An isoleucine on a target helix, with a glycine on one side and an alanine on the other, was the landmark of this site. It belonged to a DUF2853 family protein, and facing it was a helical minibinder of 68 residues. Every structure and every effect on binding described here was computed, and none was measured.

The target had this sequence: MADTDWSEDVKKYVPDADDNAIAGIVRHCGIALQSRDASLVSFTDKSELERVREKFLKKKLGLSMSDAELDGAIATIGDKLKDVRNKNRVTVYYLLADHFGKLSDFA

The binder started out as: SAYEATFQLLQDYEQGIMSEKDVADFLKKFTPAELRAFLENLRAHPGEASDAAAAEKVMGLIEKRIAQ

Structure prediction before any mutation:
């Protein structure tokens, strides 16, 4: 079974991505990365996107924008990943943290 | 260690990384003895939970899996 290289997928979108921030996001995701389904984000699953907004964006990143603004950012990241069937949680979280200037929280 | 895995599972659930279904699916790979150890770890350290309702949910999912 091939090992998953989380940084390789992130670097498809951010070629000079910060390896320390990637490692921090991997640590944040924890043992979910040992689960095929939990290591992915479904952009058609409303409850999952609500957890991303409430737990990651608001609670972990400390953001206080409106739900509409936060949902808009999630949709923007989803659009960047629209051609990829399996959307890695590490990549989604990296792109969101980068979008809001919060990568240093993970480095 | 089983001890560290217990609290990483709780933390992932509390932080919305894993849904109830994700936790239930993750628990399928463990033996009943391992699941009882997870339960004992959670019961012995109630202060490790930032959300008591989340801890009760995870313990309930573990108990449900043991009964299967």
């Amino acid at each position: 079974m091939a090992d998953t290289d989380w940084s390789e997928d992130v670097k498809k979108y951010v070629p000079d991505a910060d390896d320390n921030a990637i490692a921090g996001i991997v640590r944040h995701c924890g043992i979910a990365l040992q689960s095929r389904d939990a290591s992915l984000v479904s952009f058609t699953d409303k409850s999952e996107l609500e957890r991303v907004r409430e737990k990651f964006l608001k609670k972990k990143l400390g953001l206080s924008m409106s739900d509409a603004e936060l949902d808009g950012a999630i949709a923007t990241i989803g659009d960047k990943l629209k051609d990829v069937r399996n959307k890695n949680r590490v990549t989604v979280y990296y792109l969101l943290a980068d979008h809001f200037g919060k990568l240093s929280d993970f480095a | 260690s089983a001890y560290e895995a217990t609290f990483q599972l709780l933390q992932d659930y509390e932080q919305g990384i894993m849904s109830e279904k994700d936790v239930a699916d993750f628990l399928k790979k463990f033996t009943p003895a391992e699941l009882r150890a997870f339960l004992e770890n959670l019961r012995a350290h109630p202060g490790e939970a930032s959300d008591a309702a989340a801890a009760e949910k995870v313990m309930g999912l573990i108990e449900k899996r043991i009964a299967q």

Let's get our bearings. That target isoleucine, I31, lay against Q8 from the binder's first helix and F26 from its second. In the binder loop between those helices, the backbone of G16 hydrogen-bonded to target R51, I17 nestled against target H28, C29 and R89, and M18 rested on target A32. Each candidate was built from the best design so far, the baseline, and compared with it.

We began with L9K, in the binder's first helix, and the predicted effect was strongly negative. The leucine had only grazed target I31, yet with lysine the binder could not be placed reliably. Perhaps a charge was poorly tolerated beside that nonpolar patch, or the leucine supported the binder's own fold.

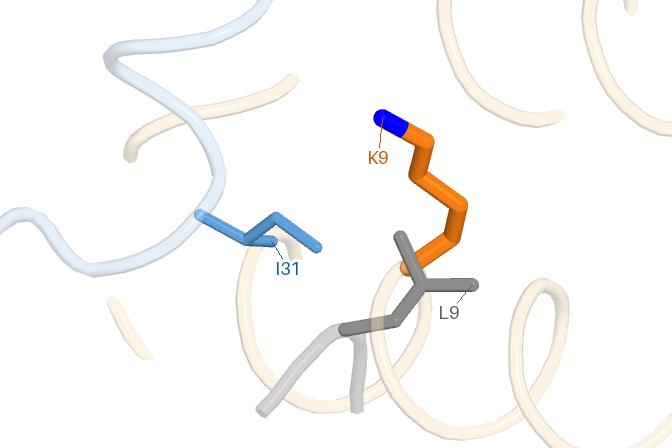
L9K is shown beside target I31, with the old side chain in gray, the new one in orange and the target in blue. Here and below, any dashes link polar atoms that lie close in one sampled model; some don't hold up in repeat predictions, and the text doesn't count them.

D12V, a turn along the same helix, was predicted to improve binding. The aspartate had leaned on target G30 and hydrogen-bonded to the backbone of I31 and A32. Valine made nonpolar contact with I31 and A32 instead, and binder I17 now reached A32 too. A snug hydrophobic fit was apparently worth more here than those hydrogen bonds. This became the baseline.

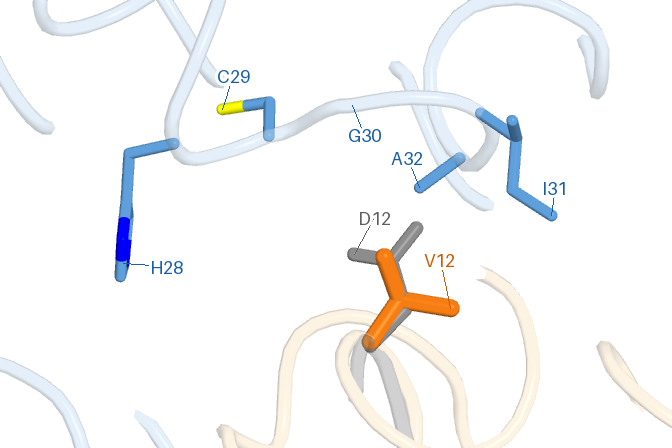
D12V is shown with the target stretch from H28 to A32.

The next candidate combined L9R, V12L, I17F and F26W, and was predicted to impair binding severely. Binder L9, V12 and F26 had all pressed against target I31, while I17 met H28, C29, A32 and R89. No dependable arrangement of the complex remained. Larger side chains may have crowded the site, though the new charge at position 9 was just as plausible a cause.

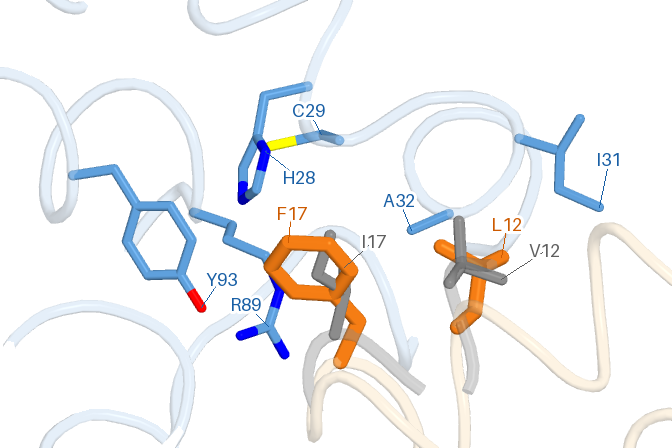
I17F and V12L are shown among target H28, C29, I31, A32, R89 and Y93.

Q15N, K29R, I62V and K64E together left predicted binding about the same, so the baseline stayed. Asparagine kept the first helix in touch with target H28. In the second helix, lysine's hydrogen bond to target Q34 gave way to a glancing contact from arginine. Binder positions 62 and 64, in the fourth helix, had no lasting contact with the target before or after.

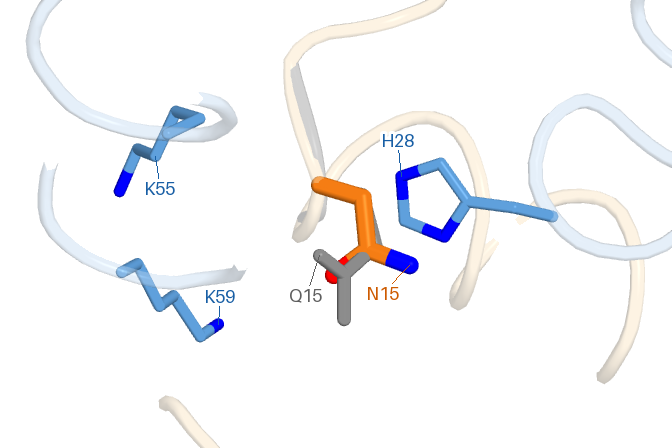
Q15N is shown near target H28, K55 and K59.

What about F26G, in the second helix? Its predicted effect was large and negative. The phenyl ring had covered part of target I31, and glycine had no side chain to offer in its place. Glycine also tends to loosen helices, which may have added to the cost.

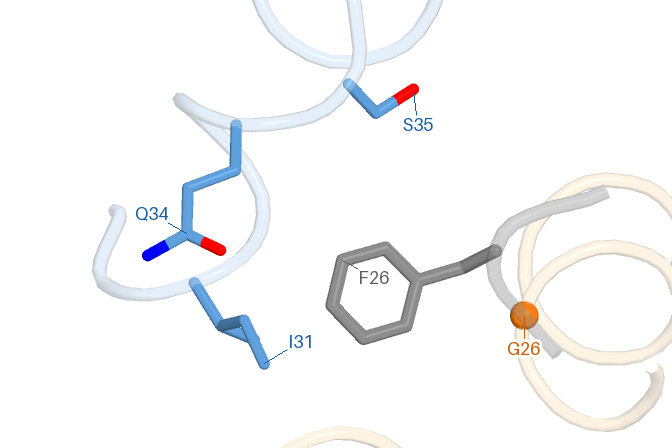
F26G is shown with target I31, Q34 and S35.

For Q15K, the predicted effect was essentially neutral. Lysine lay against target H28, as glutamine had, and added a hydrogen bond to its backbone. Such a bond can bring little when it merely replaces one to water, which may have been the case here. The mutation was not kept.

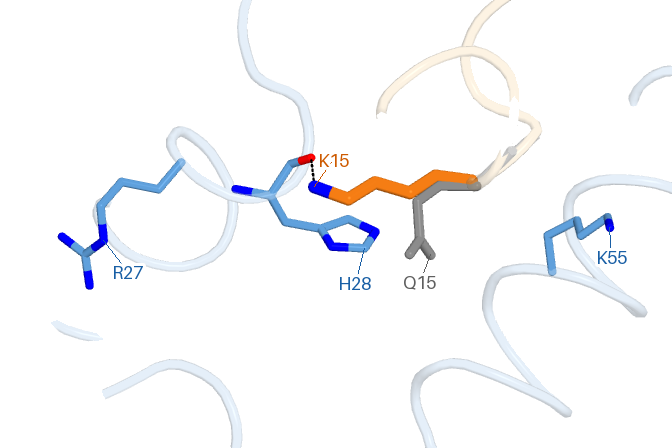
Q15K is shown beside target R27, H28 and K55.

Then came E14D, G16D, I17L and S19Q, in the first helix and the loop after it, with a sharply negative predicted effect. In the baseline, the backbones of binder G16 and I17 had hydrogen-bonded to target R51 and R89 respectively, while E14 skimmed target K55 and S19 skimmed R51. The candidate had no trustworthy binding position. Glycine permits backbone angles that other residues resist, so the loop may have changed shape, but no single mutation could be blamed.

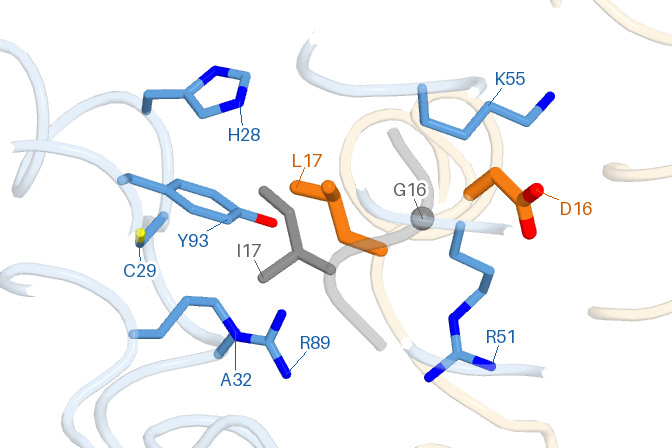
I17L and G16D are overlaid on the earlier design's pose, near target H28, C29, A32, R51 and R89.

A5T, early in the first helix, was predicted to improve binding and was carried forward alongside D12V. Alanine and threonine both made only faint contact with target I31, so the contacts did not explain the gain.

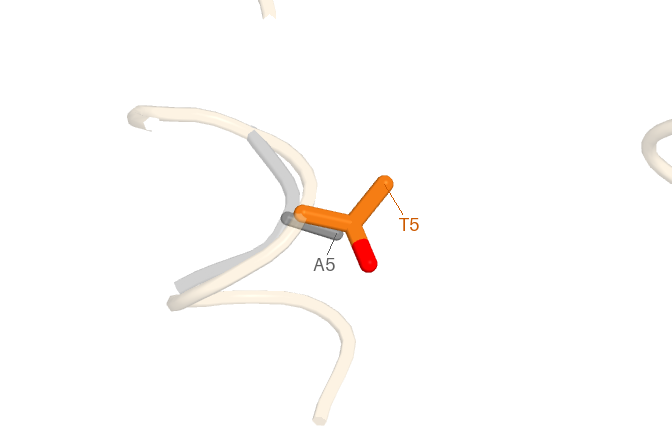
A5T is shown on the binder, with no target residue near enough to draw.

Q15D made no appreciable difference to predicted binding. Aspartate stayed against target H28 and formed a salt bridge with target K59. The charges were complementary, but the cost of drawing them out of water may have offset their attraction. The baseline kept its glutamine.

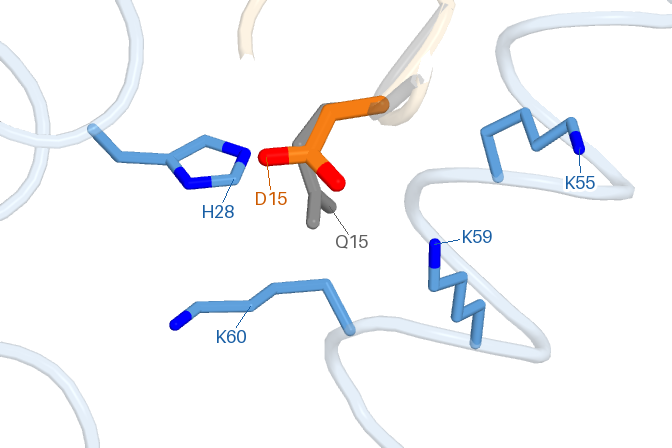
Q15D is shown with target H28, K55, K59 and K60.

With L9W, the predicted effect was heavily negative. In this baseline the leucine sat against target I31, whereas tryptophan hardly reached it, and binder K29 lost its hydrogen bond to target Q34. Taken with the lysine result, this suggested that position 9 needed leucine's size and shape as well as its nonpolar character.

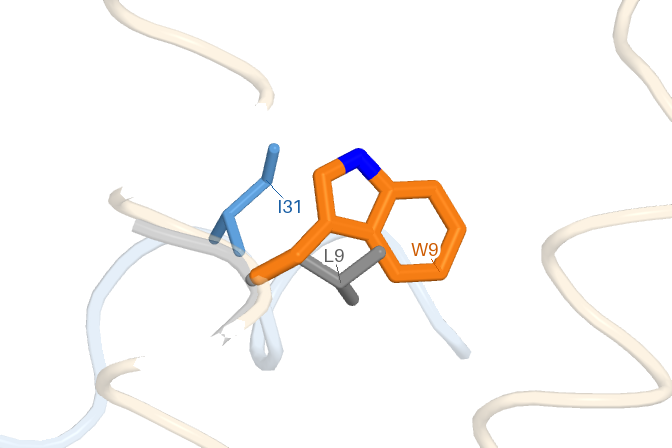
L9W is shown next to target I31.

Back in the loop, I17A was predicted to impair binding. Isoleucine had spanned target H28, C29, A32 and R89. Alanine retained only R89, touching it and hydrogen-bonding to it through the binder backbone. Binder Q15 also gained a hydrogen bond to the backbone of target H28, but these polar additions seemingly could not make up for the lost packing.

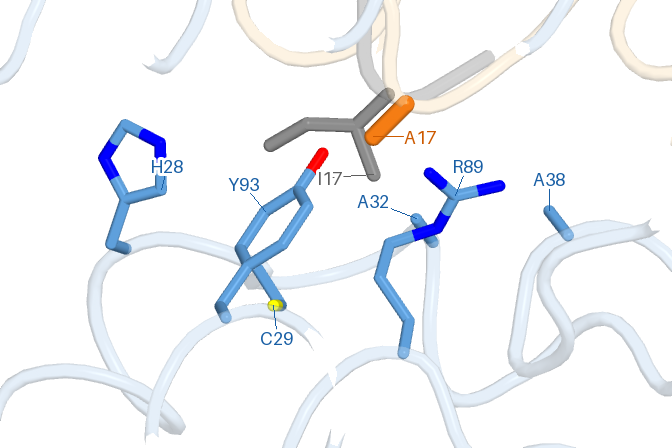
I17A is shown among target H28, C29, A32, A38, R89 and Y93.

A candidate carrying Q15M, I17A, S19N and F26N had a strongly negative predicted effect. The original residues had touched target H28, I31 and R89, among others, and without them the binder's placement became uncertain. I17A had already been costly alone, and a polar asparagine in place of the ring beside I31 probably compounded the loss.

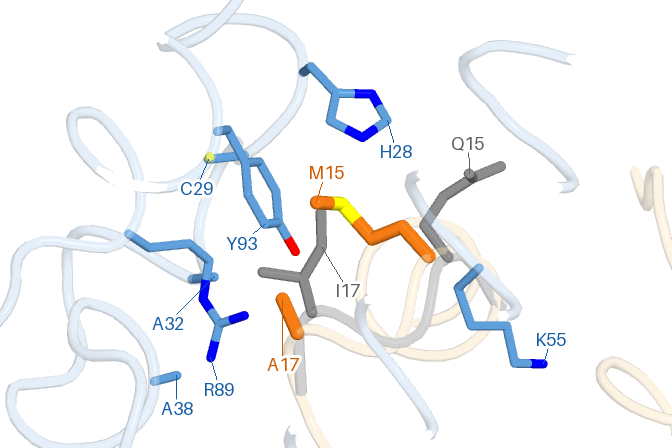
I17A and Q15M are shown with target residues including H28, C29, A32, K55 and R89.

Q8I, in the first helix, was predicted to impair binding greatly. Isoleucine met target I31 just as glutamine had, but binder V12, a turn away, lost contact with target A32. The rigid, branched side chain may have nudged the helix out of position. So a hydrophobic neighbor on the target was no guarantee that a hydrophobic mutation would help.

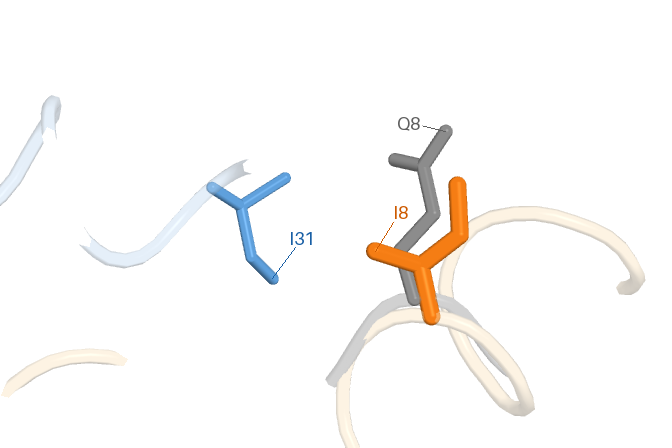
Q8I is shown beside target I31.

The loop mutation M18L had a large negative effect on predicted binding. Methionine had stretched across target A32 and A38, but leucine reached only A32, and binder D22 came away from A38 as well. The two side chains are similar in size, so methionine's unbranched, flexible reach was probably what counted.

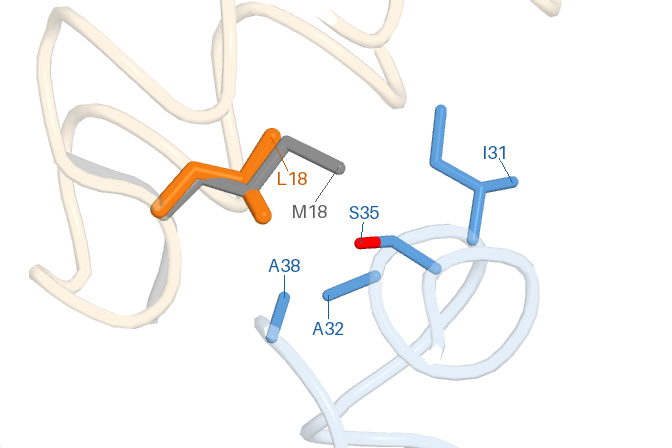
M18L is shown with target I31, A32, S35 and A38.

When M18L came with K29Q, N41D and R65Q, the predicted effect was again strongly negative. The same contacts with target A38 disappeared, along with the hydrogen bond from binder K29 to target Q34. Binder D25 no longer sat near the like charge of target D37, but any relief was evidently too small. Positions 41 and 65, in the binder's third and fourth helices, stayed off the interface. M18L alone could have accounted for the outcome.

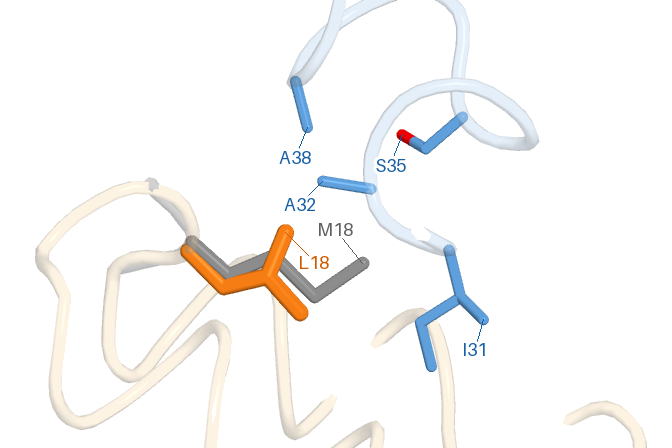
M18L is shown in this combination, near target I31, A32, S35 and A38.

Another candidate brought together Q11R, Q15D, E34Q and E48K, and its predicted effect was positive, making it the baseline. In the first helix, Q11 had made no sustained target contact, whereas arginine hydrogen-bonded to the backbone of target R27 and H28. Binder D15 again lay on H28 and paired with target K59. Binder positions 34 and 48, in the third helix and a loop, remained out of contact.

Since Q15D alone had been neutral, arginine's long reach to the target backbone was a tempting explanation. But Q11R was never tested alone, and cooperation with D15 or the shift in overall charge could also have contributed.

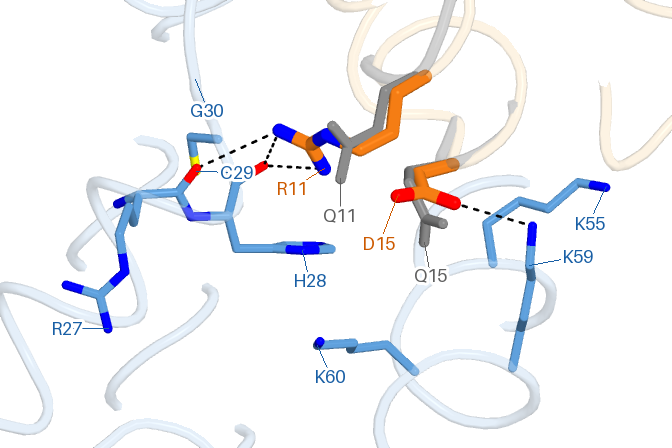
Q15D and Q11R are shown with target R27 through G30, K55, K59 and K60.

Q8S left predicted binding roughly unchanged and was not adopted. Serine, like glutamine, rested against target I31. Position 8 thus accepted polar side chains of quite different lengths, which fitted the idea that isoleucine's branched bulk had been the trouble.

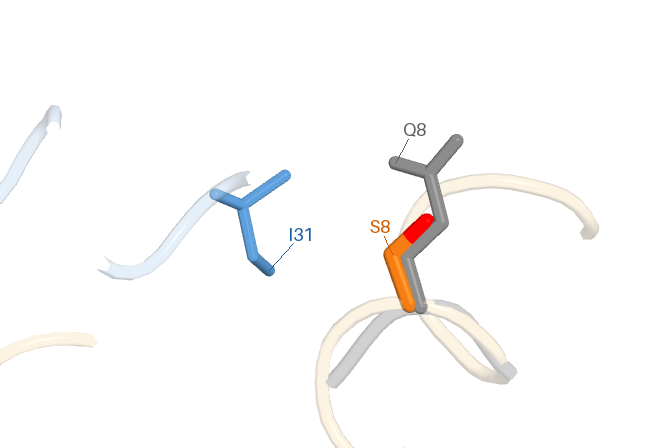
Q8S is shown next to target I31.

The best design of the series therefore carried A5T, Q11R, D12V, Q15D, E34Q and E48K. It ranked far above the start in predicted binding, and its interface was modelled with confidence.

Its sequence was: SAYETTFQLLRVYEDGIMSEKDVADFLKKFTPAQLRAFLENLRAHPGKASDAAAAEKVMGLIEKRIAQ

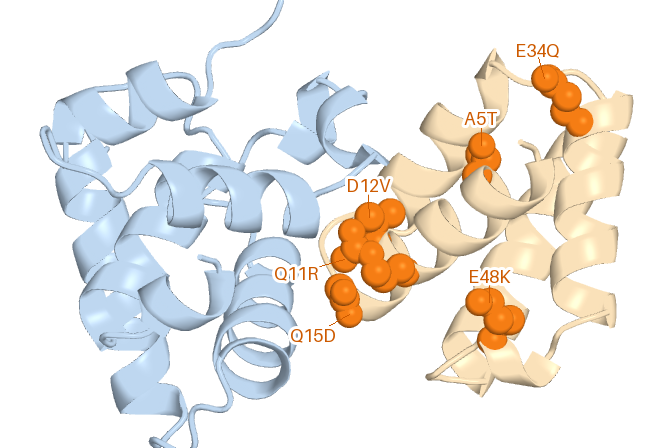
The whole final complex is shown with the target in pale blue, the binder in pale orange and the side chains that differ from the start as orange spheres.

So what did this target want from a binder? Above all, the predictions favored a closely fitted nonpolar surface around target I31, with leucine at binder position 9, valine at 12 and phenylalanine at 26. In the loop, they favored isoleucine at 17 against target H28, C29 and A32, and methionine at 18 reaching across A32 and A38. Binder G16 kept its backbone bond to target R51, though it was never changed alone.

Around that core, the favored design was polar. It had threonine at 5, arginine at 11 reaching the target backbone, and lysine at 29 bonded to target Q34, with the evidence for the latter two resting on combined mutations. Position 8 took glutamine or serine, and position 15 tolerated polar side chains of either charge or none.

The predictions argued against a positive charge or a bulky ring at 9, isoleucine at 8, leucine at 18, and trimming away the side chains at 17 or 26. At the core they favored fit over sheer size, and at the rim an extra hydrogen bond or salt bridge did not by itself ensure a predicted gain.